Engineer: One target arginine sits at the end of a helix, flanked by histidines, with both antibody chains reaching for it. The target is a STAS/SEC14 domain-containing protein from Arenimonas.

Its sequence is: MTWKVQYLADEDVVQVTAQGLHDRAMLRELTRDAVAAGHRHGTPRFLIDHRLTRLALGTAEIFDMPKRGEDAGFGNQLRIAILIDADGPARADFEFYAVQCGNLGIHFMRLFFDRDQAMEWLKSDRRPPG

The starting antibody Fv is: VH: EVKLEESGGGLVQPGGSMKLSCVASGFTFKNVLMNWVRQSPEKGLEWVAEILILEYDGVTYYAESVKGRFTISSDKSKRSVYLQMNNLRAEDTGIYFCSLWKKGLAYWGQGTLVTVSS VL: QAVVTQESALTTSPGETVTLTCRSSTGAITTSNSPNWVQEKPDHLFTGLIGGTSNRVPGVPARFSGSLIGDKAALTITGAQTDDEAIYFCALPLTTGVVFGGGTKLTVL

The predicted pose of the binder on its target:
Amino acid sequence: MTWKVQYLADEDVVQVTAQGLHDRAMLRELTRDAVAAGHRHGTPRFLIDHRLTRLALGTAEIFDMPKRGEDAGFGNQLRIAILIDADGPARADFEFYAVQCGNLGIHFMRLFFDRDQAMEWLKSDRRPPG
Amino acid sequence: EVKLEESGGGLVQPGGSMKLSCVASGFTFKNVLMNWVRQSPEKGLEWVAEILILEYDGVTYYAESVKGRFTISSDKSKRSVYLQMNNLRAEDTGIYFCSLWKKGLAYWGQGTLVTVSS
Amino acid sequence: QAVVTQESALTTSPGETVTLTCRSSTGAITTSNSPNWVQEKPDHLFTGLIGGTSNRVPGVPARFSGSLIGDKAALTITGAQTDDEAIYFCALPLTTGVVFGGGTKLTVL
């Protein structure tokens, strides 16, 4: 039991809470479970809480992960907040992933250290500021 | 405008195999969650299998009662979802429905009858 | 394993308001469970009515409404019509799959 999926109806958000060591296969399964829940509950908004996650990923794997997001069901109609521990061992890997997303024009995903800020962004107008 | 049309049901002997098809229209056939659900007099409505259809593959889920015997799959070029049923048992008898989750709402086909009997 | 329980049968009359309920063995049903309602008419014709507790499927008449009443999900038909005579199933999406109730046979006399 390395992640849990929960629908937060008041916020209209699928929350995934992850913990422990995650490799690429586990992250893909986690993402697919989240996307399936989004369909069942009718929400495009996801909070992926990785504050207790450690990553077992190589640099080449992280570099390729944004292209493989489509394989996991992520796409432009979604809004995905990834919550990470600012002092955690996975920060550099998540930041590298986010840079790669930006390089590919992927703007439906953002990193956060603060849960309240993540939730505020998820609930804001779907159009990002200019 | 969502339309789901099942086919492939019929009579089959215990231990036999059968493949059901569901042809879909009226929505974009990727990044969607589709199901097989069956109805029998003994058990009522029972979820059987689910596929999250993705760009290049799909993620599948199964009820415990069918794991190892049934396989759900899809073919995006034919806008179709399949249920391959192997090692069929009398308790697999029922009407099999294809269904779709769309924005938290469920849409249903008309069903196809599967009878497992000697 | 969750068991979803519904009334086996209810009787109403045209023009009356009737409420069907749905209970889960695993605890109270909340909006986070996203209860669904499905109608079965003769020859196994299934039509989705409600998803996400209270959201009507497009084309479903406004007399059908979904809600929570205490620990239960509820389907209310306000101003029942004779062609509302059907079997109504409650469905709860789970982490994997869906669990269905046994269905309520609604008779409209």

How do they meet?

Analyst: The structures and binding outcomes here are all computational predictions, not experimental measurements. Numbering is sequential along each chain. HC and LC mark the antibody's heavy and light chains, and residues without either label are the target's. Your arginine is Arg40. It forms a salt bridge with HC Glu50, and HC Leu33, HC Trp101 and LC Pro93 pack around it. CDR-H2 covers Arg32 further along the helix, while CDR-L1 meets the edge of a strand at Tyr7.

Engineer: Take LC T31K with LC N33D, in CDR-L1. LC Thr31 grazes Tyr7 and Ala9, and LC Asn33 grazes His41.

Analyst: The calculation favors this variant, which becomes the incumbent. The new side chains make the same faint contacts, so the contacts don't explain the gain.

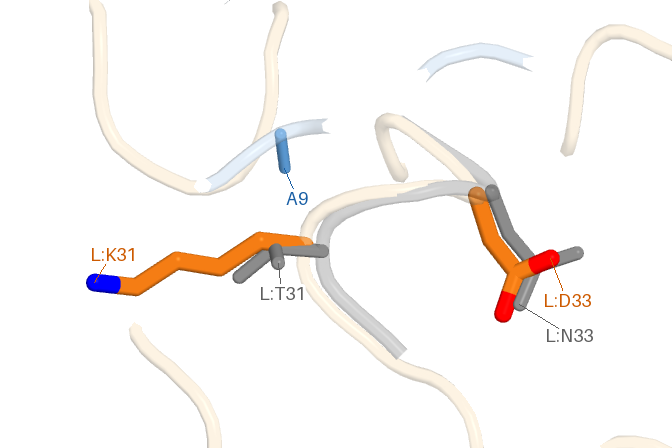
LC T31K and LC N33D near target Ala9, with old side chains gray, new ones orange and target residues blue. Only one of the repeated predictions is pictured each time, with dashes for its possible hydrogen bonds; only those that persist from model to model count as bonds in the text.

Engineer: What about HC G104E with LC T95W? HC Gly104 in CDR-H3 hydrogen-bonds to His39, backbone to backbone, and LC Thr95 in CDR-L3 bonds to Arg40 through its backbone.

Analyst: The predicted effect is strongly negative. Both bonds disappear. The tryptophan lies against Met1, Lys4, Val5 and Asp33, while HC Leu52 and HC Leu54 leave Arg32. The added bulk may shift the antibody along the helix.

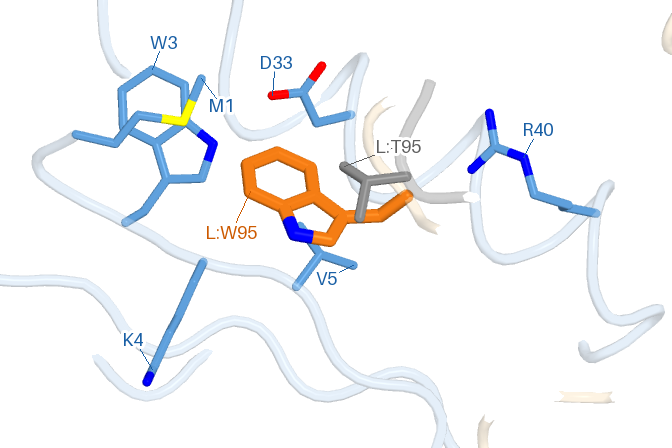
LC T95W with target Met1, Trp3, Lys4, Val5, Asp33 and Arg40.

Engineer: And HC N31F with HC G58I? HC Asn31 in CDR-H1 has a backbone bond to His39, and HC Gly58 in CDR-H2 has no lasting contact.

Analyst: The prediction hardly moves, so the incumbent stays. The phenylalanine rests on Ala72 and Gly73 without the His39 bond, and the isoleucine just brushes Arg32. HC Leu33 loses Arg40 and HC Leu54 loses Arg32, so gains and losses may cancel.

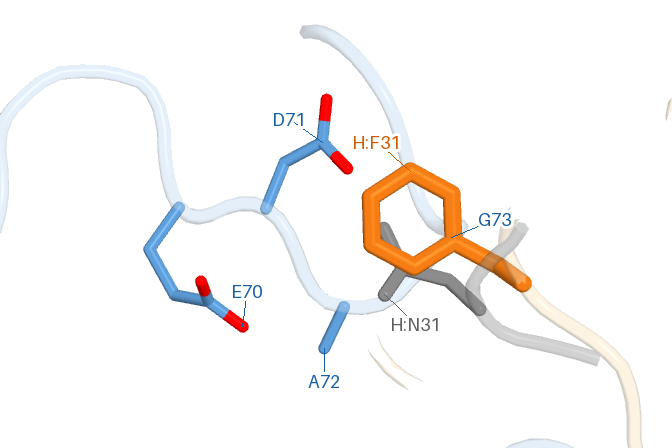
HC N31F beside the target loop from Glu70 to Gly73.

Engineer: Consider HC E50D with LC S32M. HC Glu50 pairs with Arg40, while LC Ser32 packs on Tyr7 and bonds to the backbone of Tyr7 and Ala9.

Analyst: The calculation heavily disfavors it and finds no reliable binding mode. Aspartate keeps the charge but may be too short to reach Arg40, and methionine lacks serine's hydroxyl. Either could be responsible.

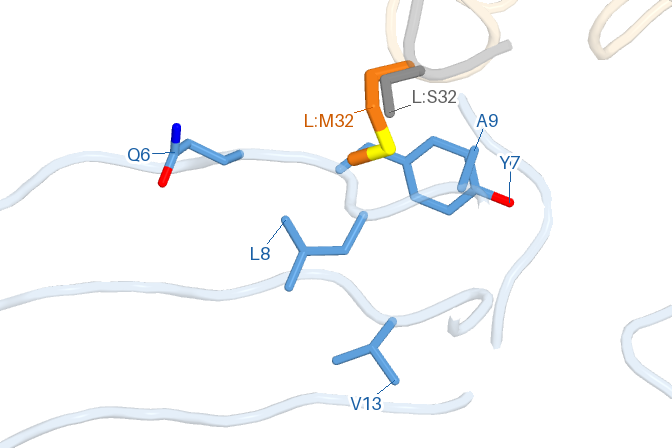
LC S32M laid onto the earlier design's pose, near target Tyr7, Leu8 and Ala9.

Engineer: Suppose LC S32M comes with HC G104H, replacing the serine at the strand edge and the glycine bonded to His39.

Analyst: That is predicted to be very harmful, and the placement is again uncertain. HC Glu50 is intact here, which raises suspicion of the methionine, although the histidine could also crowd CDR-H3.

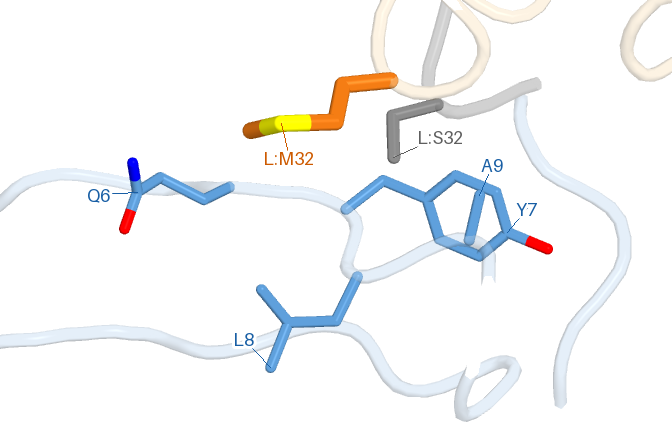
LC S32M near target Gln6, Tyr7, Leu8 and Ala9.

Engineer: How does HC N31F fare with LC T96R? HC Asn31 has its backbone bond to His39, and LC Thr96 in CDR-L3 only skims Arg40.

Analyst: The predicted effect is positive, and both edits join the incumbent. LC Arg96 forms salt bridges with Glu29 and Asp33, while HC Phe31 keeps the His39 bond and packs on Gly73. LC Thr95 gains packing on Val5 and Asp33. Matching the helix's acidic patch plausibly outweighs the losses, which include the HC Tyr61 bond to Asp33 and the HC Asp57 bridge to Arg32.

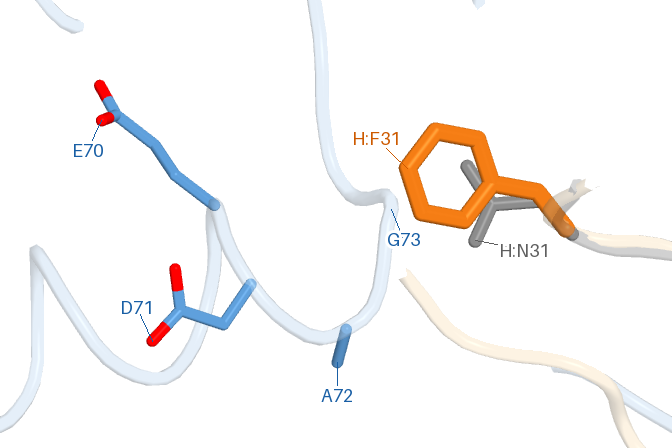
HC N31F with target Glu70, Asp71, Ala72 and Gly73.

Engineer: What happens with HC F31N and LC R96S? The phenylalanine touches His39 and Gly73, and the arginine pairs with Glu29 and Asp33.

Analyst: This variant is disfavored by the calculation. The asparagine keeps only the His39 bond, the serine finds no stable partner, and LC Thr95 loses its packing. HC Tyr61 regains Asp33, but that apparently cannot replace the salt bridges and packing.

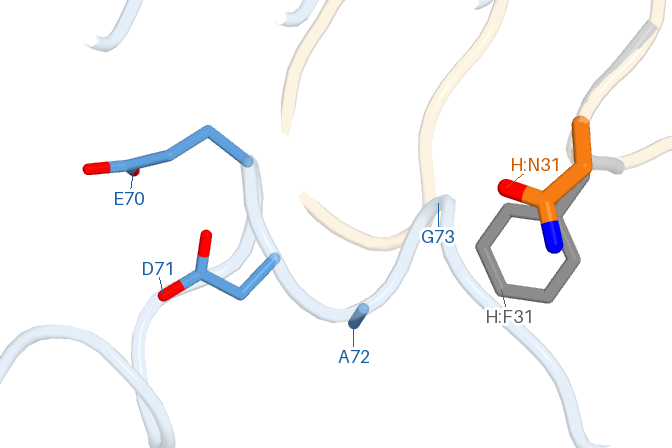
HC F31N beside target residues Glu70 to Gly73.

Engineer: Take HC L33I with LC L94Y. HC Leu33 in CDR-H1 packs on Ala36, His39 and Arg40, and LC Leu94 in CDR-L3 has a backbone bond to Arg40.

Analyst: The pair is predicted to be harmful. The tyrosine preserves the backbone bond, but the isoleucine reaches only Ala36, and HC Trp101 comes off His39. Isoleucine branches closer to the backbone than leucine and may fill this space less well, though the tyrosine could contribute.

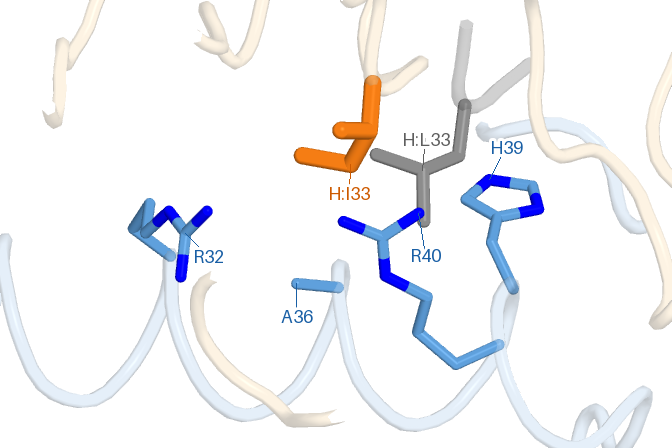
HC L33I with target Arg32, Ala36, His39 and Arg40.

Engineer: And HC E55A with LC K31Y? HC Glu55 in CDR-H2 packs on Asp71 and shares a backbone bond with it. LC Lys31 lightly touches Tyr7 and Ala9.

Analyst: They are predicted to be harmless but no help, so neither is kept. The alanine scarcely meets Asp71, and the tyrosine is as peripheral as the lysine. That Asp71 contact seems dispensable.

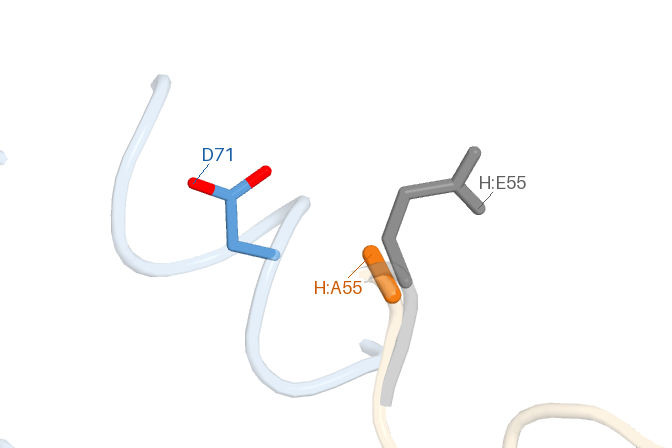
HC E55A next to target Asp71.

Engineer: What of HC F31Y with HC G104T? Both old residues bond to His39 through their backbones, and the phenylalanine also packs on Gly73.

Analyst: Here the predicted effect is negative. The tyrosine reproduces the phenylalanine's contacts, but the threonine loses its hold. CDR-H3 rearranges, with HC Lys103 taking over the His39 bond and HC Trp101 no longer packing there. That points toward the loss of glycine without isolating it.

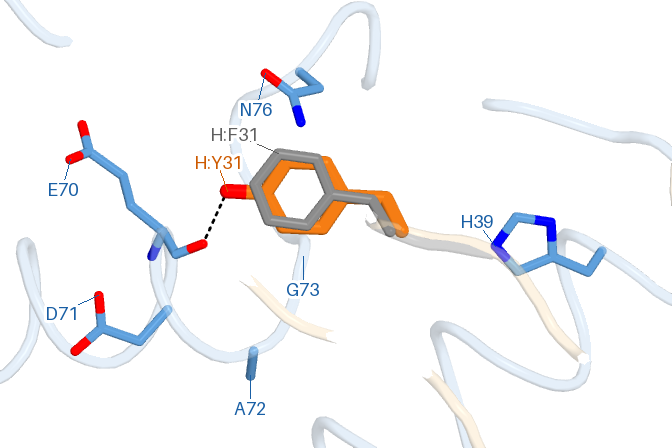
HC F31Y with target His39, Glu70 to Gly73, and Asn76.

Engineer: Consider HC L52F with LC S32F. HC Leu52 in CDR-H2 lies on Arg32 and Val35, and LC Ser32 bonds to the backbone of Tyr7 and Ala9.

Analyst: The calculation strongly disfavors this and cannot settle on a complex. Either ring could be too large for its place, and the light chain also loses a hydrogen-bonding side chain.

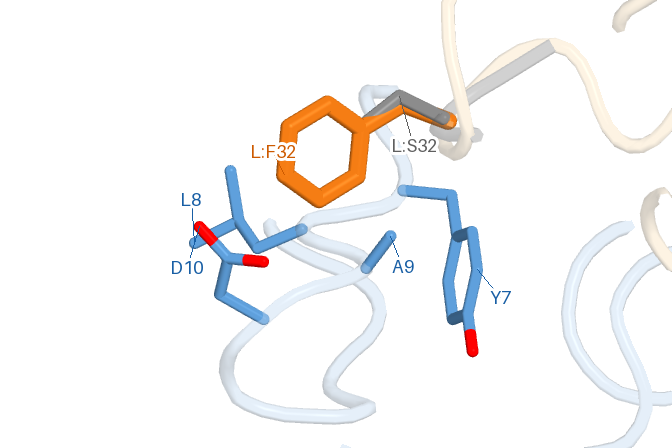
LC S32F laid onto the earlier design's pose, near target residues Tyr7 to Asp10.

Engineer: Suppose it is HC F31N with LC S32D, changing the ring on Gly73 and that same serine.

Analyst: The predicted effect is about neutral, and the incumbent stands. The asparagine keeps the His39 bond but leaves Gly73. The aspartate packs on Tyr7 and bonds to the Ala9 backbone, so a short polar side chain seems to fit. It may be offsetting the lost ring.

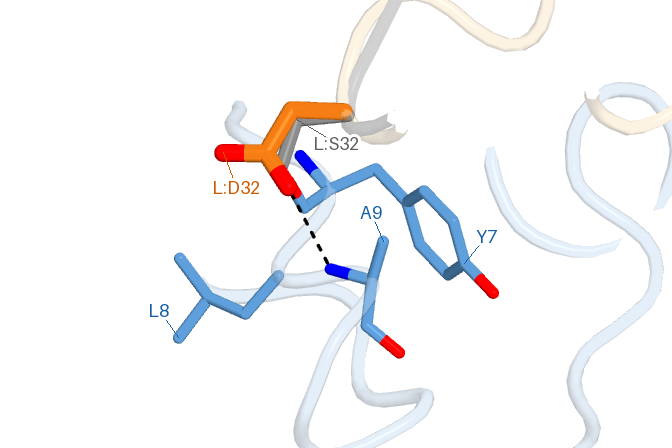
LC S32D with target Tyr7, Leu8 and Ala9.

Engineer: How about HC G104L with LC T95Y? The glycine bonds to His39. The threonine packs on Val5 and Asp33, with a backbone bond to Arg40.

Analyst: They are predicted to be severely harmful. The tyrosine looks well placed, bonding to Trp3 and Asp33 while keeping Val5 and Arg40. But the leucine loses the His39 bond, and HC Leu33 comes off Ala36. Every replacement of HC Gly104 so far is in a disfavored variant, suggesting there is little room for a side chain.

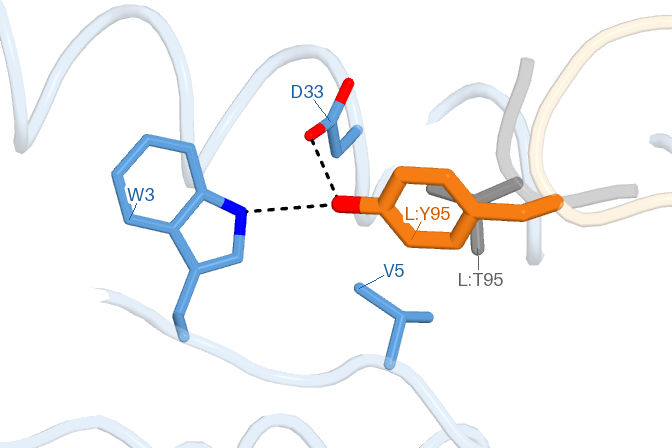
LC T95Y with target Trp3, Val5 and Asp33.

Engineer: And HC F31W with HC L52I? The phenylalanine contacts His39 and Gly73, and the leucine covers Arg32 and Val35.

Analyst: The calculation shows no real preference, so neither edit is adopted. The tryptophan keeps the His39 bond and spreads over Val35, Pro66 and Ala72. The isoleucine holds Arg32 and trades Val35 for Ala36, and HC Lys30 gains a salt bridge with Glu70. The extra contacts bring no predicted gain in binding.

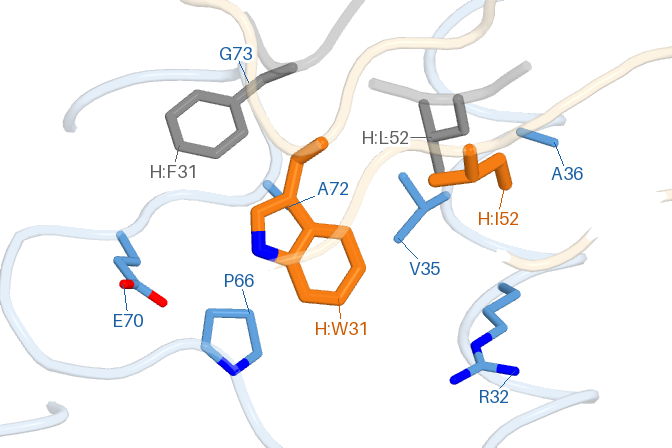
HC F31W and HC L52I with target Arg32, Val35, Ala36, Pro66, Glu70, Ala72 and Gly73.

Engineer: What about HC G58I with LC S32D? The glycine has no regular partner, and the serine bonds to the backbone of Tyr7 and Ala9.

Analyst: This pair is predicted to be helpful and enters the incumbent. The aspartate again packs on Tyr7 and bonds to Ala9. HC Asp57 recovers its salt bridge with Arg32, and HC Phe31 gains Asp71 while losing the His39 bond. The isoleucine makes no sustained contact, though it might steady CDR-H2. Each edit has also appeared in a neutral pair, so neither earns sole credit.

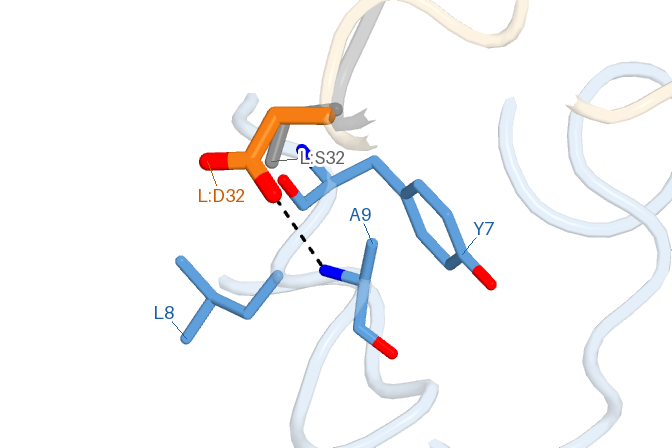
LC S32D beside target Tyr7, Leu8 and Ala9.

Engineer: Take HC L33Q with HC L52K. The first leucine packs on Ala36, His39 and Arg40, the second on Arg32 and Val35.

Analyst: The predicted effect is sharply negative, with no dependable docking arrangement. Both edits put polar groups where hydrocarbon covered the helix, and the lysine probably brings a positive charge near Arg32.

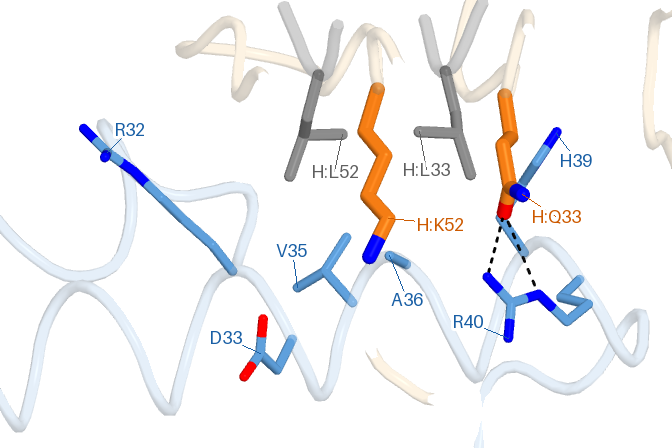
HC L52K and HC L33Q with target Arg32, Asp33, Val35, Ala36, His39 and Arg40.

Engineer: Which design comes out best overall?

Analyst: The one carrying HC N31F, HC G58I, LC T31K, LC S32D, LC N33D and LC T96R. The calculation favors it over the start by a wide margin and is confident of its interface, where LC Lys31 now pairs with Asp10.

Its sequence is: VH: EVKLEESGGGLVQPGGSMKLSCVASGFTFKFVLMNWVRQSPEKGLEWVAEILILEYDIVTYYAESVKGRFTISSDKSKRSVYLQMNNLRAEDTGIYFCSLWKKGLAYWGQGTLVTVSS VL: QAVVTQESALTTSPGETVTLTCRSSTGAITKDDSPNWVQEKPDHLFTGLIGGTSNRVPGVPARFSGSLIGDKAALTITGAQTDDEAIYFCALPLTRGVVFGGGTKLTVL

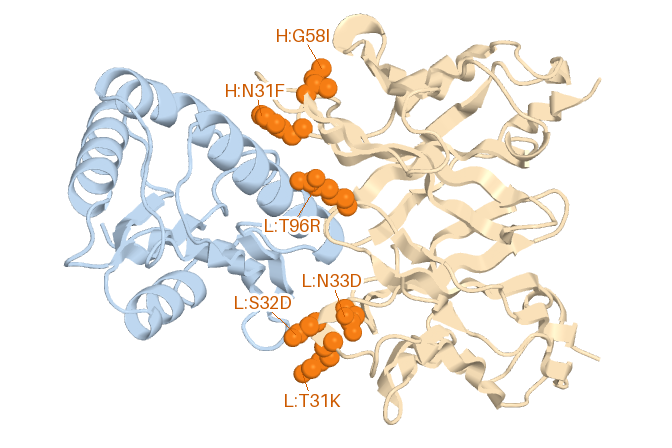
The whole final complex, with the target pale blue, the binder pale orange and side chains that differ from the start as orange spheres.

Engineer: So what does this target want from a binder?

Analyst: The predictions favor a close fit around His39 and Arg40: glutamate at HC 50 for the salt bridge, leucine at HC 33 and tryptophan at HC 101 for packing, and glycine at HC 104 for the backbone bond. CDR-L3 adds backbone bonds to Arg40, and LC Ser34 holds His41.

Along the helix, they favor leucine or isoleucine at HC 52 and complementary charges, with HC Asp57 facing Arg28 and Arg32, and LC Arg96 facing Glu29 and Asp33. The strand edge suits a short polar residue at LC 32, while HC 31 and LC 31 appear more permissive.

They argue against any side chain at HC 104, large hydrophobic residues at LC 32, polar replacements for HC Leu33 and HC Leu52, and rings at HC 52 or LC 95. Because the edits come in pairs, these warnings are inferences, best supported where different partners give the same result, as at HC 104 and LC 32.